A tryptophan on a helix, beside a stretch of strands rich in isoleucine and histidine, marks the site studied here. The target is a transposase from Pseudomonadota, possibly just one domain of it, and the binder is a 120-residue nanobody. All structures and binding effects described here are computed predictions rather than laboratory measurements.

Target: MARPLRFEFAGALYHVTSRGDGREDIFCAVGDRRVFIDVLAGVWGRFNWIIHAYCLMTNHYHLLVEIPDGNLSKGMRELNGVYTQRFNRVYQRVGHVFQGR

Starting nanobody: DVQLVESGGGLVQAGGSLGLSCAASGTSSNIVSMGWYRQAPGKQREMVATSAIITGIRYADSAKGRFTISRDNAKNTVYLQMNSLKPEDTAVYYCNYIVLKSPFEAERYWGQGTQVTVSS

Backbone model:
Amino acid sequence: MARPLRFEFAGALYHVTSRGDGREDIFCAVGDRRVFIDVLAGVWGRFNWIIHAYCLMTNHYHLLVEIPDGNLSKGMRELNGVYTQRFNRVYQRVGHVFQGR
Amino acid sequence: DVQLVESGGGLVQAGGSLGLSCAASGTSSNIVSMGWYRQAPGKQREMVATSAIITGIRYADSAKGRFTISRDNAKNTVYLQMNSLKPEDTAVYYCNYIVLKSPFEAERYWGQGTQVTVSS
């Protein structure tokens, strides 16, 4: 039996979205998406994540991620936190990049 | 819709080997992940091996060094070669495909399962 993945999850599979604070852009220059993917790769290696798909919009991103070790919150904190640090360094800014942090 | 057909299960003695295969029919394109999961009696279904385009190949700790996942994209087929089998590998093995329908919508498909029994 096939099961759709929209808002139904089997095992540790999640559809995750993070959005820019105040709906501001989180990817401003050509290289910013590459920086995000590099950070994501560090996270998926450290937290044993399986990334099935991602979509990087201008002011938010989507991940379809499988979390065998049950560490979604910790990994998300690191992903958004590390990207925020790099973003703020590149653009000479302080404060949050993502909504709800 | 995608239909998945597993084959290759059976009874084998400890230390033996089995090869599983899973072919997809009815699929068009954009299969982003193929994988194998298993469920032993009284236990939850667990990942054994996955091959995702983005993150590559992952194995459960219990499978590392003994099991090998591979895929034939032209045939939309995923394989699991299981070597050095142990009684604790006894389970129903399910193949799993994830198909990306749009940038924001994916579907997860499961096969009906194939029994693997490893006798001591």

Numbering runs sequentially along each chain and follows no antibody scheme. At the start, the binder's CDR2 lies against target W44, I50 and I51, while CDR1 meets target H52 and CDR3 reaches target H62 and E66. Each candidate carries replacements made on the reference, the best design so far, and is compared with it.

## Candidate 1: positions 55 and 98

The T55S variant's partner replacement is I98->V: with T55->S/I98->V, engagement with the target likely intensifies. In CDR2, serine gives up threonine's contact with target I50 but stays against W44 and I51, keeping the hydrogen bond to the I51 backbone. In CDR3, valine holds on to target H52 and adds L13. Each side chain sheds a methyl group, which may ease the fit, though neither is tested alone. Both carry forward into the new reference.

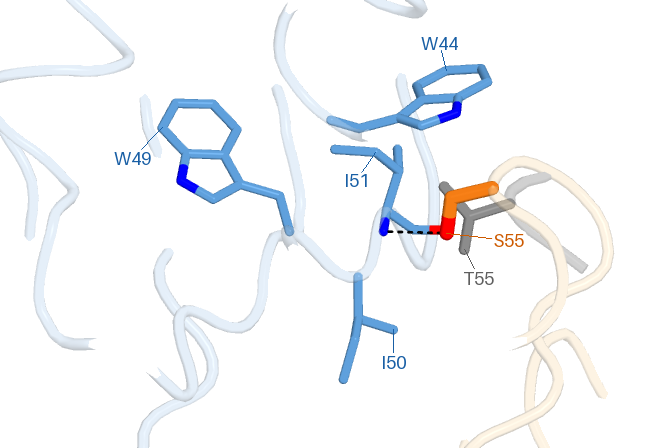
T55->S beside target W44, W49, I50 and I51, with the old side chain gray, the new one orange and target residues blue. Here and below, any dashes link polar atoms that lie close in one sampled model; the text counts only contacts that most of the models share.

## Candidate 2: CDR2 and position 108

S55->D/R58->K/Y59->M/R108->Y is evaluated for binding, and the predicted call is strongly unfavorable. No reliable placement emerges. In the reference, binder R58 hydrogen-bonds to the backbone of target W44 and W49, and R108 forms a salt bridge with target E66. Tyrosine cannot supply that charge, and aspartate puts a charge beside nonpolar target W44, so several causes are plausible.

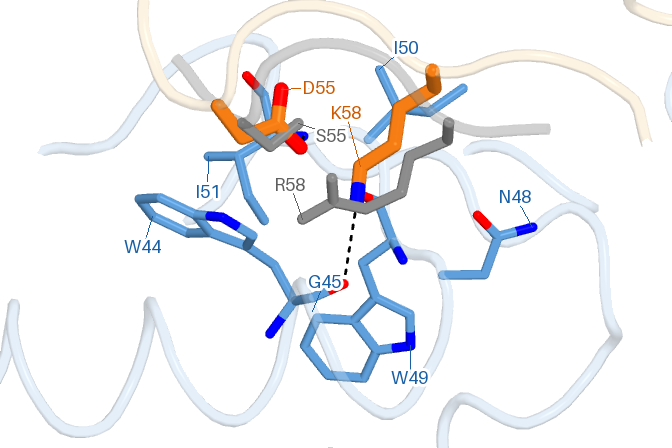
R58->K and S55->D near target W44, G45, N48, W49, I50 and I51.

## Candidate 3: position 55 and CDR3

Versus the reference, S55->D/V98->P/L100->F/F104->L is predicted to be a much weaker binder. The model cannot settle on a complex. Besides the aspartate at 55, the replacements alter the residues facing target L13 and H52 (binder V98), A53 (L100), and H15 and H62 (F104). Proline also removes a backbone hydrogen-bond donor and may distort the base of CDR3.

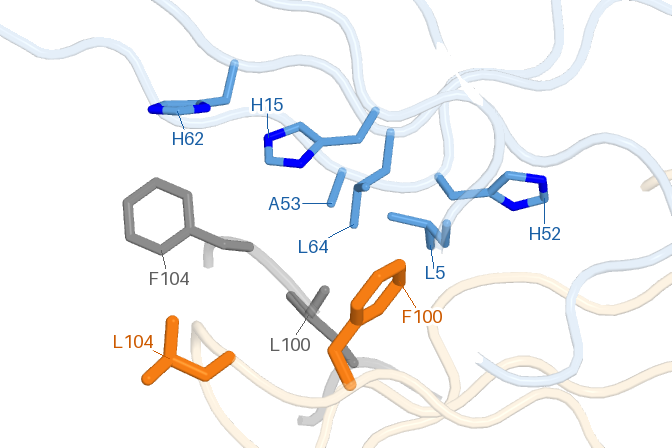
L100->F and F104->L, overlaid on the reference pose, with target L5, H15, H52, A53, H62 and L64.

## Candidate 4: positions 55 and 105

The predicted annotation for S55->I/E105->F is affinity-reducing. Isoleucine touches target W44, I51 and Y54, but serine's hydrogen bond is gone. The pose shifts: binder I54 loses target W44 and I51, and V32 loses H52, although A52 gains target H52 and R58 bonds to N48. Position 105 makes no steady contact either way, suggesting that added bulk at 55 displaces its neighbor.

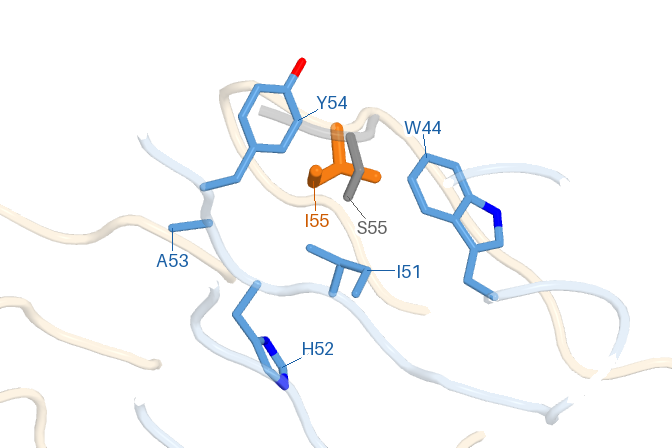
S55->I with target W44, I51, H52, A53 and Y54, the reference overlaid on the candidate's pose.

## Candidate 5: CDR2 and CDR3

If the binder undergoes S55->G/R58->K/L100->S/F104->W, its complex is expected to form far less readily. Glycine bonds to target I51 backbone to backbone but no longer touches W44. Lysine retains only target I50, losing arginine's backbone hydrogen bonds and its contact with N48. S100 lets go of target A53, while W104 keeps H15 and H62. The thinner CDR2 contacts are a likely cause.

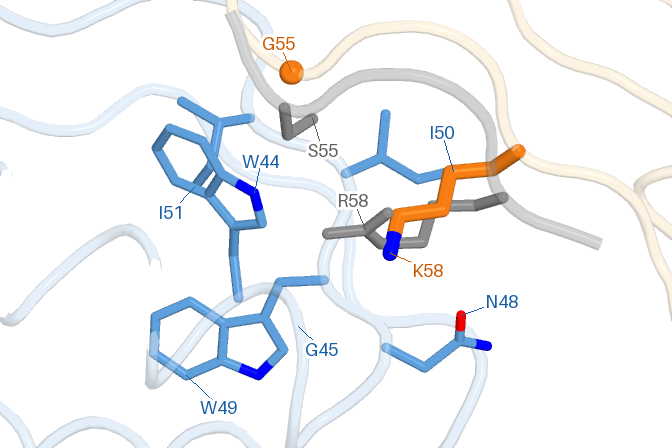
R58->K and S55->G beside target W44, G45, N48, W49, I50 and I51.

## Candidate 6: CDR1 and CDR3

With I31->F/S33->A/L100->R/F104->M, engagement with the target likely strengthens. Where phenylalanine meets target H15 and H62, M104 also reaches A53, Y54, L63 and L64. Its flexible, nonpolar chain plausibly follows the strand surface better than a rigid ring. The pose shifts, bringing binder Y37 against target A10 and giving Y59 a backbone hydrogen bond to target N48.

Meanwhile, A33 loses serine's hydrogen bond to target H52, R100 only grazes H52 and A53, and position 31 still has no steady contact. Methionine is an appealing explanation, but the credit belongs to the set, which carries forward as the new reference.

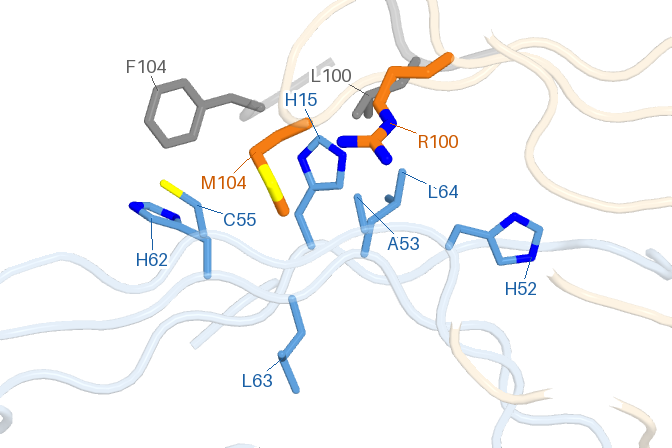
F104->M and L100->R among target H15, H52, A53, C55, H62, L63 and L64.

## Candidate 7: position 54 and CDR3

For I54->P/R100->Y/M104->L/A106->D, the computed call is strongly unfavorable. No dependable pose is found. Binder I54, which lies against target W44, I51, A53 and Y54, is replaced along with M104, so both broad nonpolar contacts are at risk. Aspartate also brings charge to where A106 brushes target L13 and L64.

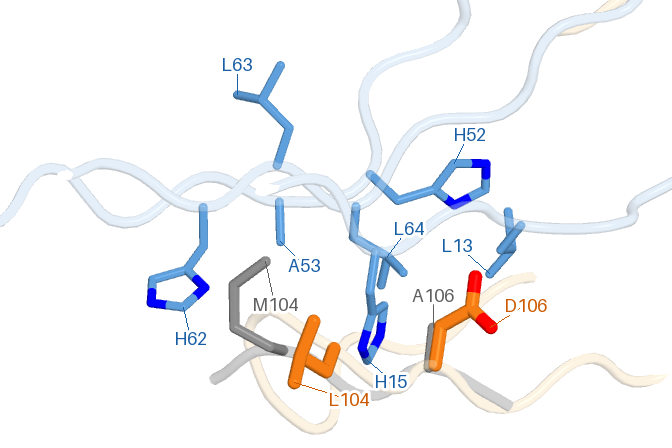
M104->L and A106->D, overlaid on the reference pose, with target L13, H15, H52, A53, H62, L63 and L64.

## Candidate 8: positions 55 and 105

S55->L/E105->T is probably a far weaker binder than the reference. The nanobody docks differently, with L55 against target G42, V43, R46, E78 and V82 instead of W44 and I51. Position 105 trades a faint contact with target L64 for one with Y54. Leucine may be too large for serine's place, and it lacks the hydroxyl.

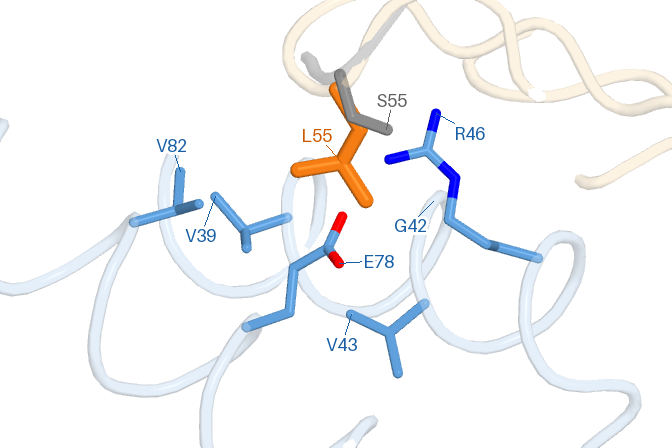
S55->L with target V39, G42, V43, R46, E78 and V82, the reference overlaid on the candidate's pose.

## Candidate 9: positions 55 and 98

S55->T/V98->I is annotated as roughly affinity-neutral in the prediction. Threonine touches target W44, I50 and I51 without the hydrogen bond, I98 only skims target H52, and binder R45 loses target A10. This reverses candidate 1 at little apparent cost, so that earlier gain may depend on the surrounding design. The reference keeps S55 and V98.

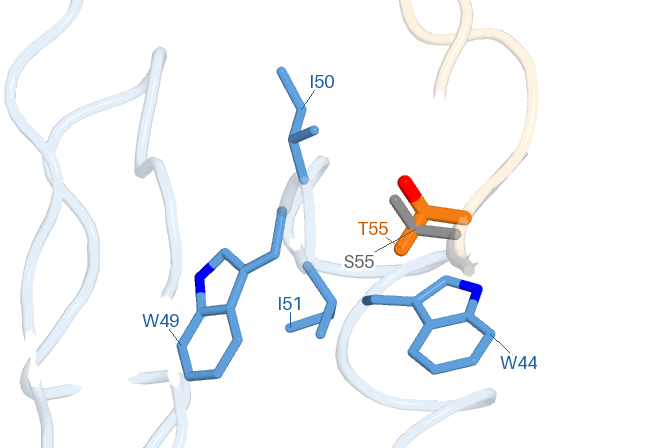
S55->T beside target W44, W49, I50 and I51.

## Candidate 10: positions 57 and 104

After I57->E/M104->L, the complex is expected to form less readily. The pose shifts, and leucine leaves methionine's patch around target H15 and H62, touching R33 and making a backbone hydrogen bond to Y54. Position 57 has no steady contact before or after. This suggests that branched leucine cannot follow the surface as methionine does, although the new charge at 57 may contribute.

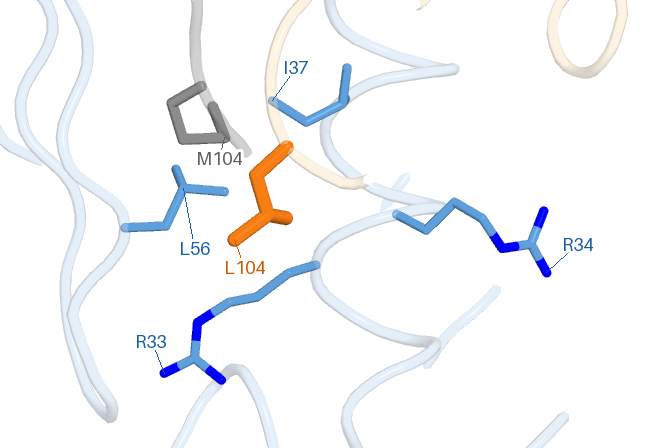
M104->L with target R33, R34, I37 and L56, the reference overlaid on the candidate's pose.

## Candidate 11: positions 55 and 108

With S55->P/R108->H, engagement likely fades sharply. The model finds no convincing arrangement. Proline removes the hydroxyl near target I51 and constrains CDR2. Histidine, shorter than arginine and mostly uncharged, is unlikely to preserve the salt bridge to target E66 or the hydrogen bond to the G11 backbone.

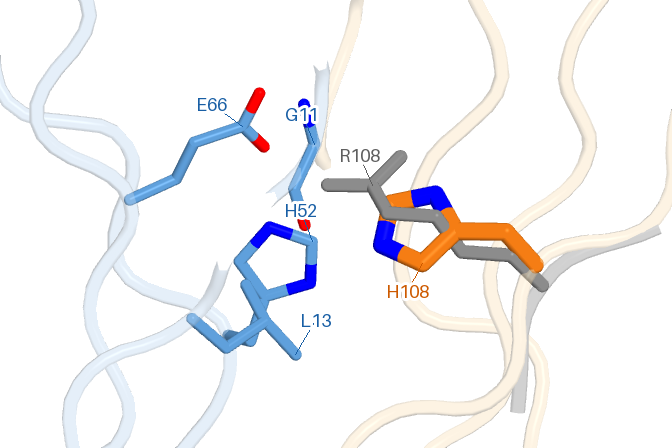
R108->H, overlaid on the reference pose, with target G11, L13, H52 and E66.

## Candidate 12: positions 52 and 100

The predicted call on A52->L/R100->L is strongly unfavorable. The complex has no trustworthy pose. Binder A52 only brushes target I50 and I51, and R100 is similarly light on H52 and A53. Since earlier references hold their pose with leucine at 100, crowding at 52 is the likelier cause. A light contact need not mean spare room.

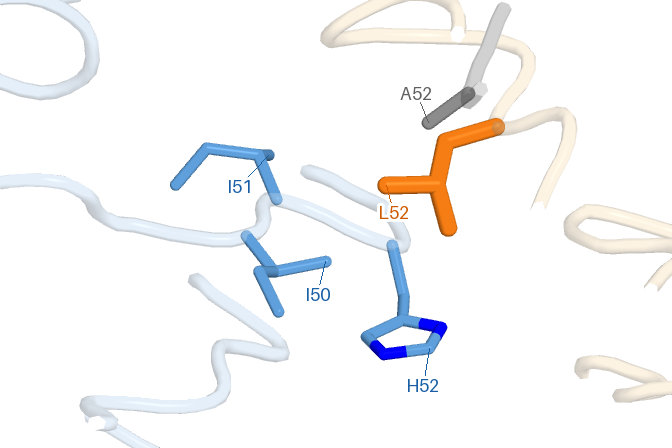
A52->L near target I50, I51 and H52.

## Candidate 13: positions 58 and 59

Against the reference, R58->F/Y59->H is modelled as a much weaker binder. Arginine bonds to the backbone of target W44 and G45 while lying along N48, W49 and I50. Phenylalanine cannot donate those bonds and ends up against target R46 in a different pose. H59 loses the backbone bond to target N48. Arginine's mix of reach and hydrogen-bond donors appears to suit this helix end.

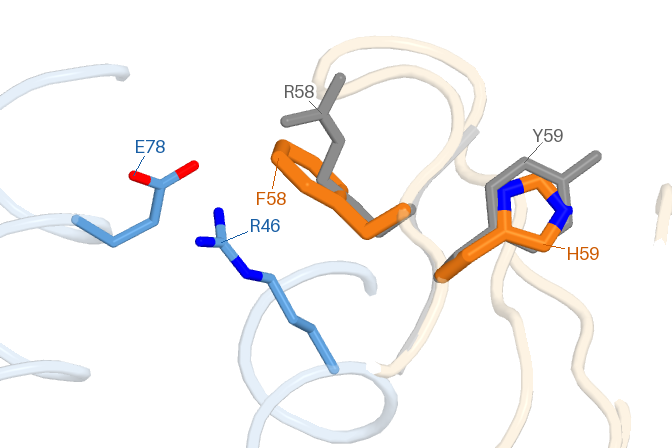
R58->F and Y59->H with target R46 and E78, the reference overlaid on the candidate's pose.

## Candidate 14: CDR2 and CDR3

The computed annotation for S55->R/Y59->T/R100->L/R108->M is strongly affinity-reducing. No placement is credible. Arginine brings bulk and charge to serine's spot beside target W44 and I51, while methionine at 108 cannot pair with target E66. Either could be responsible, and the effects of 59 and 100 cannot be separated out.

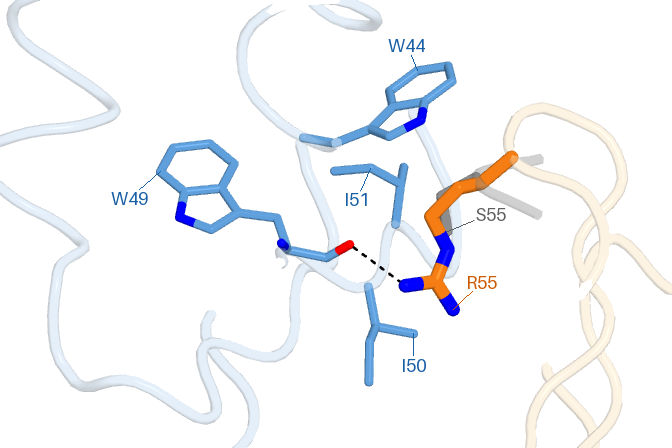
S55->R beside target W44, W49, I50 and I51.

## Candidate 15: across CDR2

If the binder takes T50->N/S55->T/R58->Y/Y59->N, its complex is predicted to form much less readily. The pose changes: N50 leaves target I50 for G45 and R46, T55 moves to V39 and G42, Y58 meets R46, and N59 loses N48. Threonine at 55 is tolerated in candidate 9, which points toward the other replacements, including the loss of R58's backbone bonds.

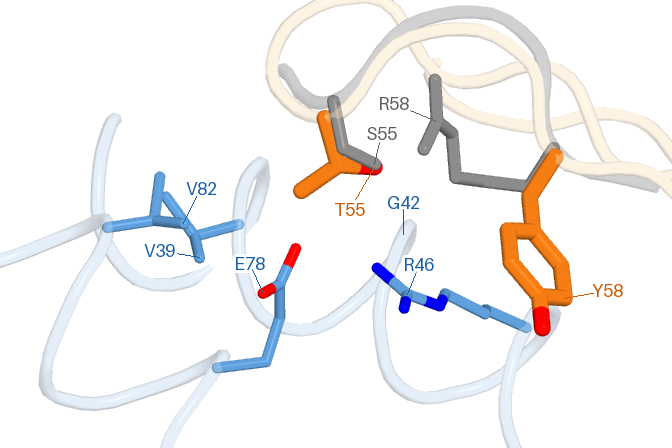
S55->T and R58->Y with target V39, G42, R46, E78 and V82, the reference overlaid on the candidate's pose.

## Candidate 16: positions 50 and 55

With T50->D/S55->A, engagement likely falls steeply. The binder's position is left unresolved. Aspartate places a charge where threonine rests against nonpolar target I50, and alanine lacks a hydroxyl to offer the target I51 backbone. Either change could unsettle CDR2.

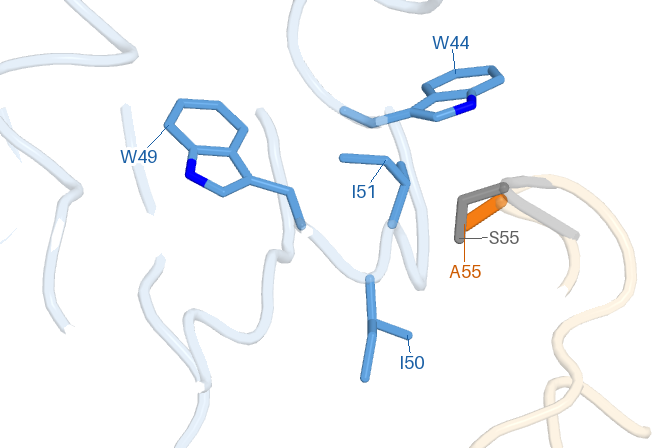
S55->A, overlaid on the reference pose, with target W44, W49, I50 and I51.

## Candidate 17: across CDR3

V99->E/S102->G/M104->L/E105->S receives a strongly unfavorable predicted call. No reliable complex results. Binder V99 and S102 have no steady contacts, and E105 only grazes target L64, making M104 the main contact replaced. Leucine there also accompanies the decline in candidate 10, though altered loop shape may add to this larger one.

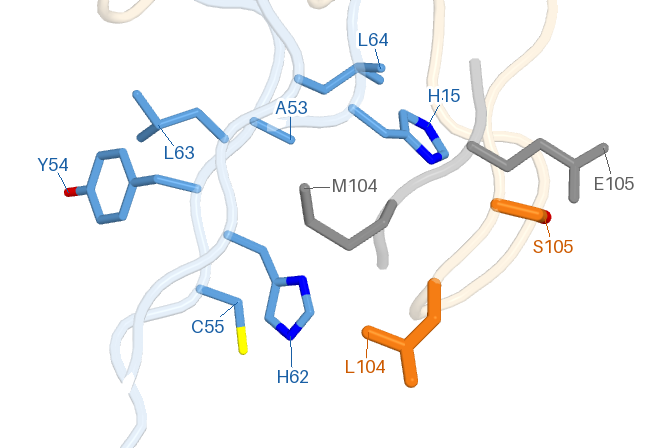
M104->L and E105->S, overlaid on the reference pose, with target H15, A53, Y54, C55, H62, L63 and L64.

## What the predictions favor

The best design overall is candidate 6, carrying I31->F/S33->A/T55->S/I98->V/L100->R/F104->M relative to the start. It is predicted to bind better than the starting nanobody, with a confidently modelled interface.

Final nanobody: DVQLVESGGGLVQAGGSLGLSCAASGTSSNFVAMGWYRQAPGKQREMVATSAIISGIRYADSAKGRFTISRDNAKNTVYLQMNSLKPEDTAVYYCNYVVRKSPMEAERYWGQGTQVTVSS

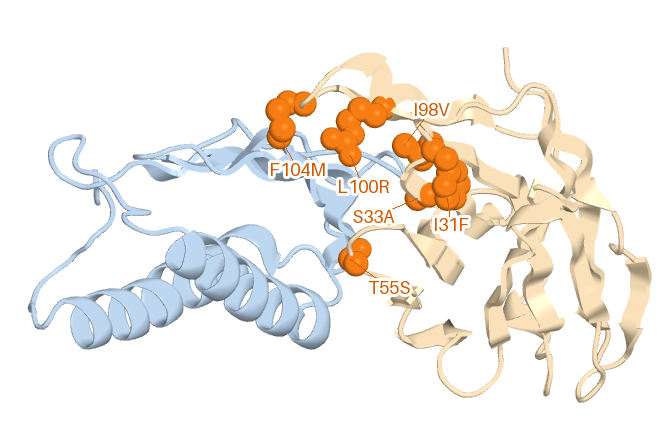
The whole final complex, with the target pale blue, the binder pale orange and side chains that differ from the start as orange spheres.

In CDR2, the predictions favor nonpolar I54 and a small hydroxyl-bearing residue at 55, serine or threonine, against target W44 and I51. Binder T50 and A52 stay compact beside target I50. Arginine at 58 supplies hydrogen bonds to the target W44 and G45 backbone, and Y59 adds a backbone bond to N48.

In CDR3, they favor flexible methionine at 104 across target H15, A53, Y54 and H62 to L64, valine or isoleucine at 98 near target H52, and arginine at 108 for target E66 and G11. Binder V32 also covers target H52. The framework helps, with Y37 bonding to target E66, Y37 and R45 touching A10, and M47 meeting I50 and P68. Binder D61 sits near the like charge of target D69, a possible liability that remains untested.

The predictions argue against bulk at 52 or 55, charge at 50 or 55, proline at these interface contacts, leucine at 104, and giving up R58 or R108. Because every candidate combines replacements, these preferences are inferences from groups of changes.